# Shaping a minibinder against FliW

The binder covers a surface of the Hydrogenedentes bacterium flagellar assembly factor FliW that is built mostly of loops, with a short helical stretch and parts of several strands.

Target sequence: MKLQTTRFGEVEIDENQILLFVKPILGFQNYQKFILLPGPKDSPLWWLQSVEDGSLAFLLLEPLQVLQGYQVPFTPQDLHELQATSPQEISIYTLLVVPEDPTKIRTNLRAPIVINTKTRLAKQMVLDRTDYPVQWFLAQPQNEQPTDRQEV

Starting minibinder, 80 residues: QKQEKELDLDPKRKASAVLEKIGDGTYKVTLTVRDKDGDEKKKKTKTYTFTPNPNQKNNKFIFIIQDDDDVLGVFKFPRQ

Computed backbone of the complex, before any changes:
């Protein structure tokens, strides 16, 4: 099937690439079907593109590629909801915010997006029993501002 | 301790990043975007200084080159 997207133009997708969110992304309860598109080569970034609205996409980080010790404590119910036989079947992503100042790039460690790519089931979890923050800065800015702007 | 990386953004443009530890836990990152044909008039450079929170366990720094809605490239540097 063909999908028109704001960011990528026309994308031809295979129905077996479609992820079904058994629990929606917070604030986006009417969107259940997404595809995962790669970000720049060799980066920990992915785009979670809605197949129901071509203008809706989320930038995701693979937090385990940049964070030492990040863990999602899956319960048996979490595994059952994703039809996973073990936590190793589940891929973990976090929502990424990329502002103009690159030192203020941040990700939500408290509400990861988890995907079983075998079953194509996904959900956003909320890690209420952890101390993980909603805003975790990948580079902690001190007090500097950009001196120049990139021209387009 | 100075790390430098370069990548292609698209057929016409490339980017570079220089990450330098400048002391007392502080870093300077310099991001440059330019045309591959060497047009110095279109070269743009931005410099930022930051001090990572010592209680946060990043093992890499990530810097993104973005143009409006597009992520054009990503630099990753090991934290030293």
């Amino acid at each position: 099937m063909k999908l028109q997207t704001t960011r990528f133009g026309e994308v031809e997708i295979d129905e077996n690439q479609i992820l079904l969110f058994v629990k929606p992304i917070l604030g986006f309860q009417n969107y259940q079907k997404f595809i995962l598109l790669p970000g720049p080569k060799d980066s920990p970034l992915w785009w979670l593109q809605s197949v129901e609205d071509g203008s809706l996409a989320f930038l995701l980080l693979e937090p385990l590629q940049v964070l030492q010790g990040y863990q999602v404590p899956f319960t048996p119910q979490d595994l059952h909801e994703l039809q996973a036989t073990s936590p190793q079947e589940i891929s973990i992503y976090t929502l990424l915010v990329v502002p103009e100042d690159p030192t203020k790039i941040r990700t939500n460690l408290r509400a990861p997006i988890v995907i079983n790519t075998k079953t194509r089931l996904a959900k956003q979890m909320v890690l209420d029993r952890t101390d993980y923050p909603v805003q975790w800065f990948l580079a902690q800015p001190q007090n500097e501002q950009p001196t120049d702007r990139q021209e387009v | 301790q100075k790390q430098e990386k370069e990548l292609d953004l698209d057929p016409k443009r490339k980017a570079s990043a220089v990450l330098e530890k400048i002391g007392d836990g502080t870093y300077k990152v310099t991001l440059t975007v330019r045309d591959k044909d060497g047009d110095e008039k279109k070269k743009k450079t931005k410099t930022y200084t930051f001090t990572p929170n010592p209680n946060q366990k990043n093992n890499k720094f990530i810097f993104i080159i973005q143009d409006d809605d597009d992520v054009l490239g990503v630099f990753k540097f090991p934290r030293q």

All structures and outcomes here come from computation, not from experiment. Each mutant is made from, and compared with, the best design so far, called the reference. Residues belong to the binder unless marked as the target's.

## N59->K and K60->L

Does N59->K with K60->L enhance predicted binding? Yes, greatly. The starting design has no reliable placement, but now loop residue K59 hydrogen-bonds to the backbone of target L64 and V66 and lies against target V66 and L67. L60, on the adjoining strand, only grazes the target. Either mutation could be responsible, and both are carried forward.

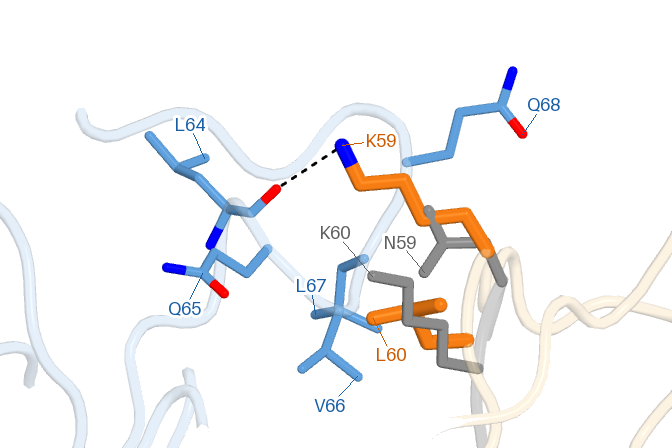
N59->K and K60->L beside target L64 to Q68, with old side chains gray, new ones orange and target residues blue. Dashes in these pictures mark polar contacts in a single prediction; the text counts only contacts that most of the models share.

## K43->A and K46->N

Imagine the reference with K43->A and K46->N: how would its affinity compare? It is predicted to be far lower. Loop position 43 makes no lasting contact either way. Strand residue K46 rests on target P102, which the shorter asparagine may be unable to reach.

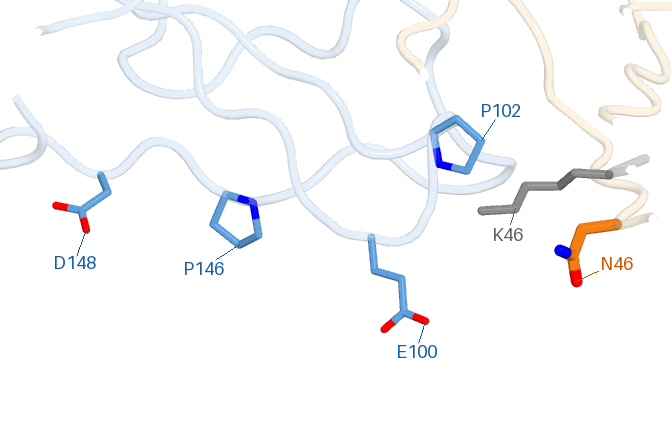
K46->N near target E100 and P102.

## K41->M

Is modelled binding gained or reduced with K41->M? Reduced. Neither side chain holds the target from this loop. K46 loses target P102, but the contacts do not explain why.

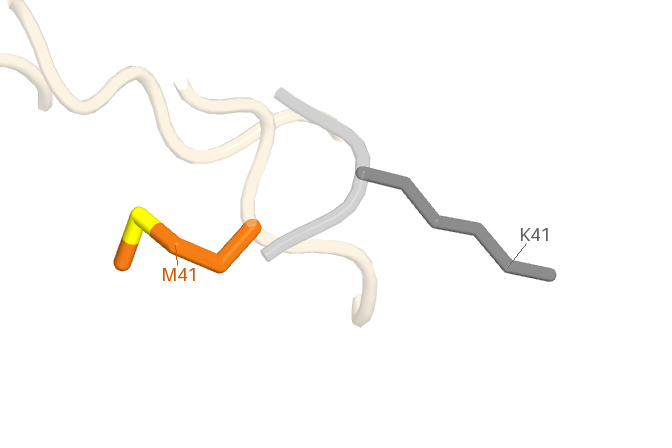
K41->M, with the old binder overlaid on the new placement and no target residue nearby.

## V71->I and L72->F

Which direction does predicted binding move with V71->I and L72->F? Sharply downward. Strand residue V71 nestles against target P40, W47 and L59, whereas isoleucine meets target L59 and V98. Position 72 loses its faint contact, and V74 leaves target L45. The added bulk may fit this hydrophobic patch poorly.

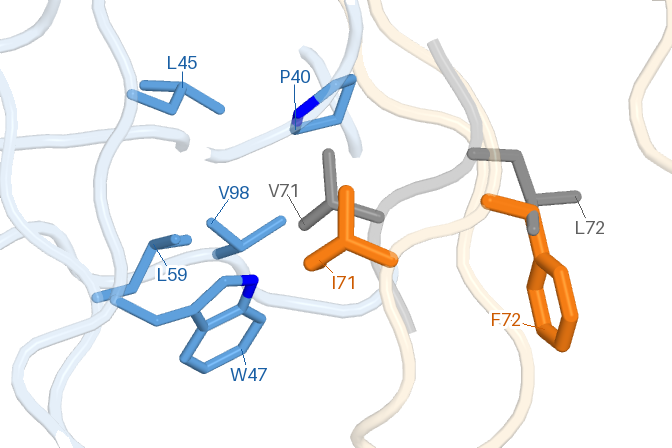
V71->I and L72->F with target P40, L45, W47, L59 and V98.

## D39->N and K59->N

Do D39->N and K59->N enhance computed binding? No, they reduce it. Loop position 39 has no steady contact before or after. N59 gives up the lysine's hold on target L64, V66 and L67, and the binder shifts, suggesting that the long side chain helps anchor this loop.

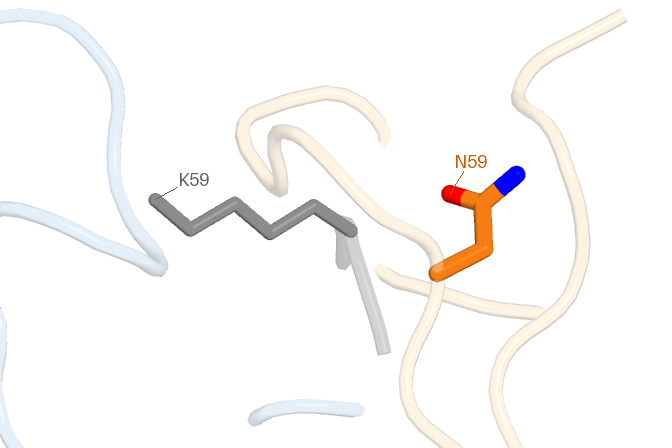
K59->N, with the old binder overlaid on the new placement and no target residue nearby.

## V71->S

How would affinity compare if the only change were V71->S? It is expected to be far lower, and the binder no longer docks reliably. A small polar serine probably cannot replace valine's nonpolar contact with target P40, W47 and L59.

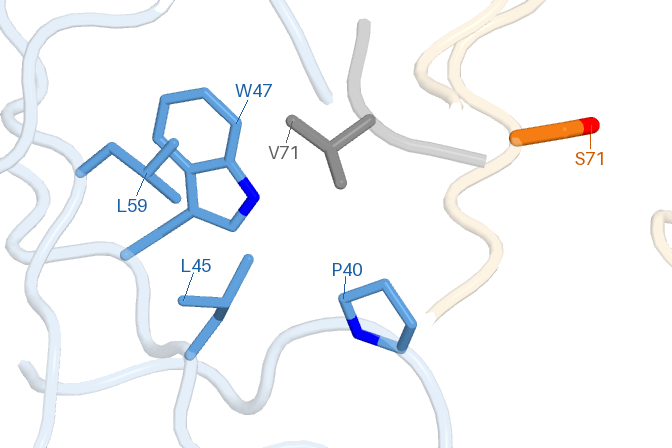
V71->S, overlaid on the reference's placement, near target P40, W47 and L59.

## P52->L

Is predicted binding gained or reduced with P52->L? Greatly reduced. P52 only brushes target Q140, and leucine makes no steady contact. Q56 and N58 gain hydrogen bonds while K46 and Q66 lose contacts, so proline's rigid ring may matter by shaping the loop.

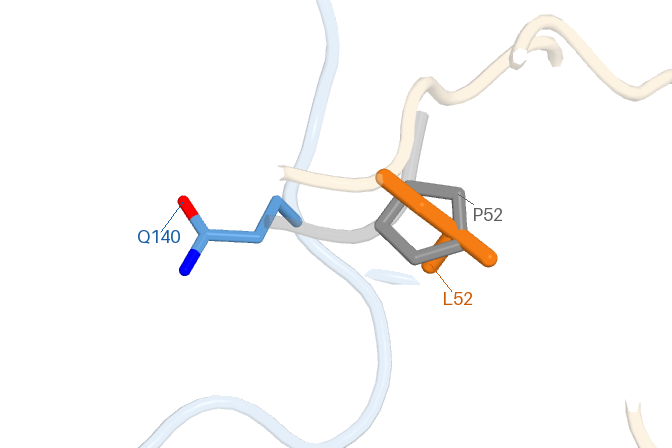
P52->L beside target Q140.

## G73->P

Which way does modelled binding move with G73->P? Steeply downward, leaving no dependable placement. G73 lies in a strand, just touching target P40. Proline lacks a backbone NH and restricts backbone angles, so it may distort the strand carrying V71 and V74.

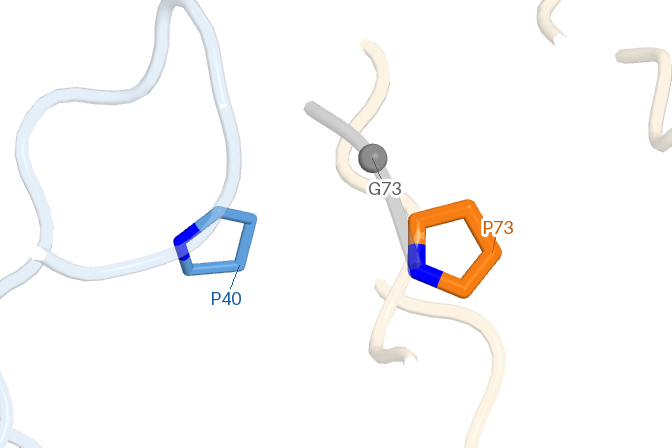
G73->P beside target P40.

## E40->L and Y48->H

Does E40->L with Y48->H enhance predicted binding? No, it reduces it greatly. Loop position 40 stays free of steady contact, and on the strand H48 meets target P102 and T103 as tyrosine does. K46 loses target P102 while other contacts form, which leaves so large a drop unexplained.

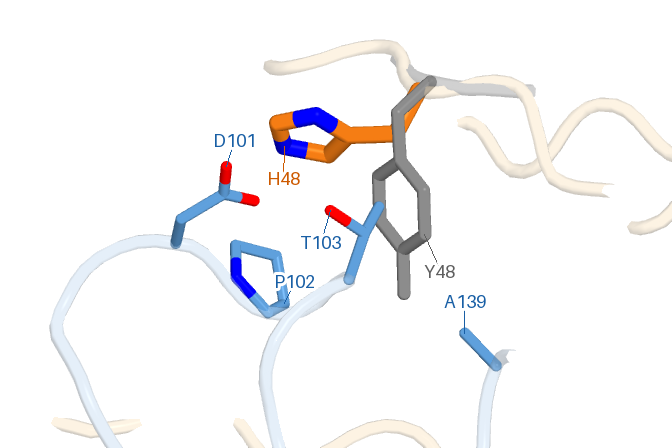
Y48->H near target P102 and T103.

## K46->A and N58->T

Suppose the reference carries K46->A and N58->T: how would its affinity compare? The computed affinity is far lower. Alanine loses target P102, and loop residue 58 goes from resting on target W136 to skimming it and its surroundings. Either loss could contribute.

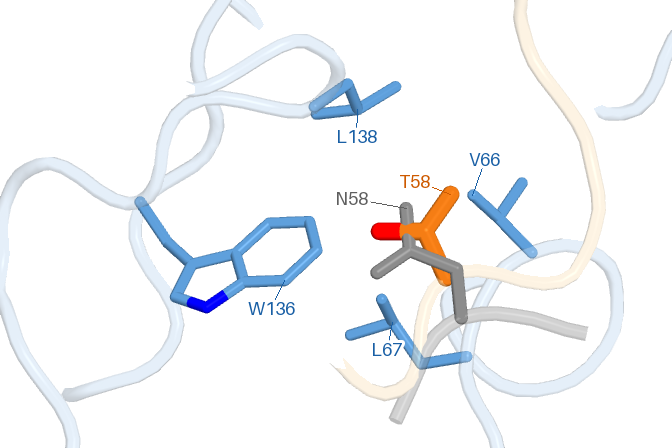
N58->T among target V66, L67, W136 and L138.

## K46->E and F50->Y

Is predicted binding gained or reduced with K46->E and F50->Y? Gained. E46 still lies against target P102, suggesting that this contact depends more on length than on charge. On the same strand, Y50 keeps its contact with target A139 and adds a hydrogen bond to the backbone of target L138, plausibly through its new hydroxyl. Their effects cannot be separated, and both enter the reference.

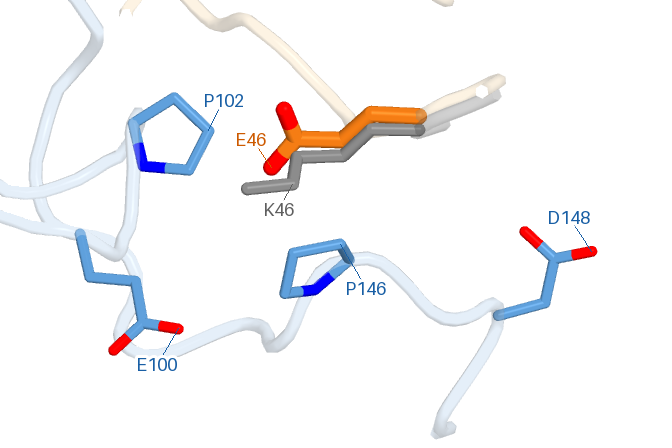
K46->E near target E100 and P102.

## Q66->I

Which direction does computed binding take with Q66->I? Downward. Strand residue Q66 hydrogen-bonds to the backbone of target P99, which an isoleucine side chain cannot do. The binder shifts, and E46 and Q56 lose contacts, so the amide may help position it.

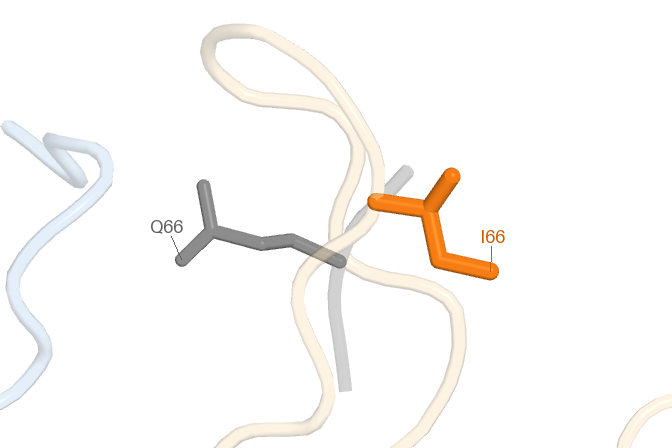
Q66->I, with the old binder overlaid on the new placement and no target residue nearby.

## K57->F and K59->R

Do K57->F and K59->R enhance modelled binding? No, they reduce it. Both loop positions keep their hydrogen bonds, but both now lean on target Q68, and R59 gives up target Q65 and L67. Q56 and L60 also lose contacts. The bulkier pair may crowd the loop.

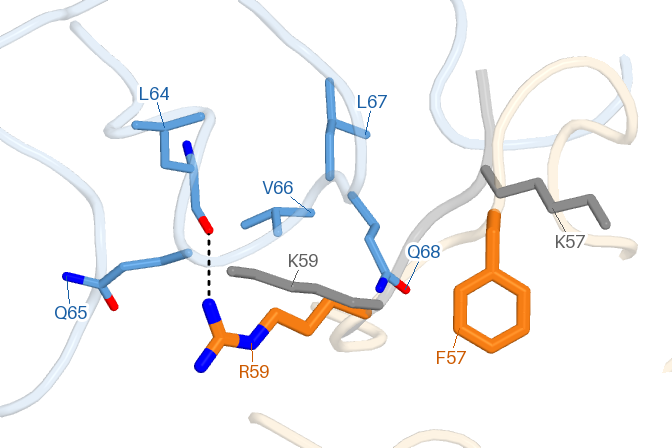
K57->F and K59->R along target L64 to Q68.

## I64->W and Q66->I

Imagine a version with I64->W and Q66->I: how would its affinity compare? It is predicted to be lower. Strand residue I64 fits against target V98 and I105, whereas neither new side chain holds the target, and the binder shifts. Q66->I alone also causes a shift and a decline, so tryptophan's share is unclear.

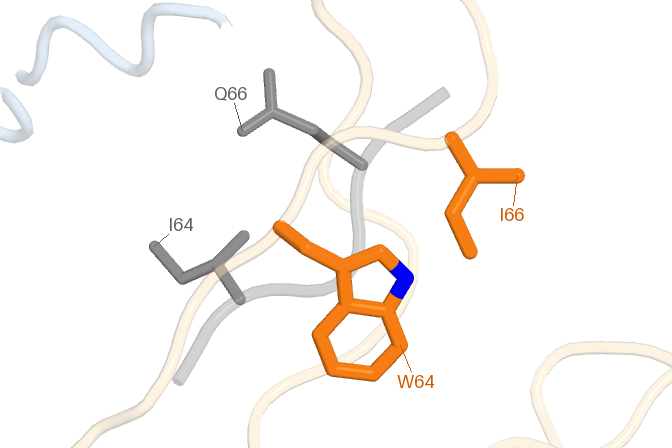
I64->W and Q66->I, with the old binder overlaid on the new placement and no target residue nearby.

## T51->N and I64->V

Is computed binding gained or reduced with T51->N and I64->V? Greatly reduced. Loop residue T51 lies against target Q140 and pairs with its backbone, and asparagine does neither. Valine, a carbon smaller than isoleucine, keeps target V98 but loses target I105. Both losses may count.

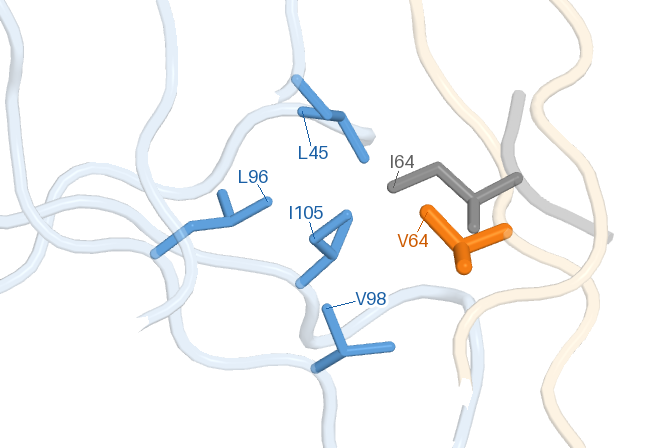
I64->V near target L45, L96, V98 and I105.

## K57->D and V74->L

Where does predicted binding go with K57->D and V74->L? Far downward, with no reliable docking. In the reference, K57 pairs backbones with target Q68, and strand residue V74 sits against target P40, S43 and L45. Leucine may be too large there, or aspartate may unsettle the loop.

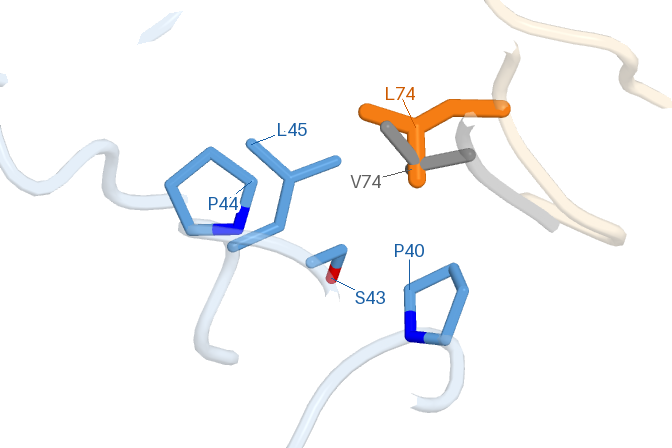
V74->L beside target P40, S43, P44 and L45.

## Y50->I and G73->I

Does Y50->I with G73->I enhance modelled binding? No, it reduces it sharply. I50 loses the hydrogen bond to target L138 and only grazes target P102 and A139, while I73 finds no steady partner. The binder shifts, perhaps through losing the tyrosine, adding bulk at 73, or both.

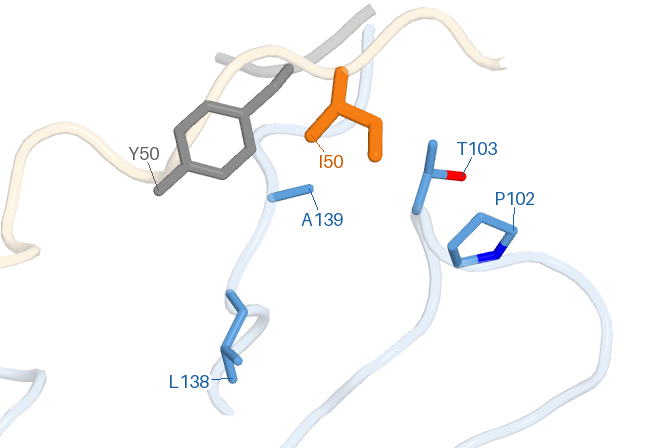
Y50->I near target P102, L138 and A139.

## N58->Q

If N58->Q were the only difference, how would affinity compare? It is predicted to be higher. N58 touches the target only lightly, whereas glutamine settles against target W136 and hydrogen-bonds to the backbone of target L138. Its extra methylene probably supplies the reach. Although Q66 loses its bond to target P99, the mutation is kept.

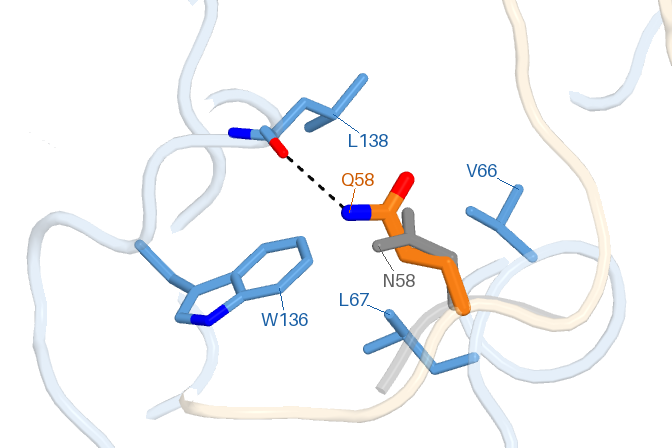
N58->Q among target V66, L67, W136 and L138.

## What FliW wants from a binder

The best design combines K46->E, F50->Y, N58->Q, N59->K and K60->L, and is predicted to bind far better than the start.

Final sequence: QKQEKELDLDPKRKASAVLEKIGDGTYKVTLTVRDKDGDEKKKKTETYTYTPNPNQKQKLFIFIIQDDDDVLGVFKFPRQ

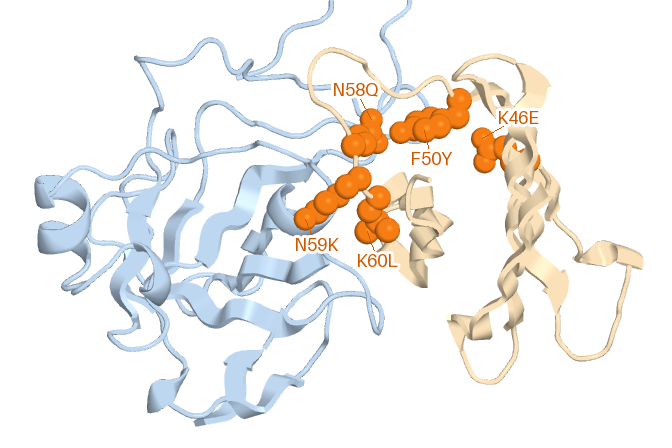
The final complex, with the target pale blue, the binder pale orange and mutated side chains as orange spheres.

The predictions favor hydrogen bonds to the target's exposed backbone, supported by close side-chain contact. Y50, T51, N53 and Q58 engage target W136 to Q140, with an aromatic hydroxyl at 50 and a long amide at 58. K57, K59 and L60 follow target L64 to Q68, where a long, slender lysine appears to suit 59. Glutamine is preferred to isoleucine at 66, and in the final design it bonds to the backbone of target V98.

On the nonpolar patches, the models favor closely fitted side chains: valines at 71 and 74 around target P40, isoleucine at 64 against target V98 and I105, and Y48 with a long residue at 46 against target P102.

They argue against serine at 71, proline at 73 and replacing P52 with leucine. Shortening 46 or 64 and enlarging 71 to 74 also look unfavorable, though that evidence comes mostly from paired mutations.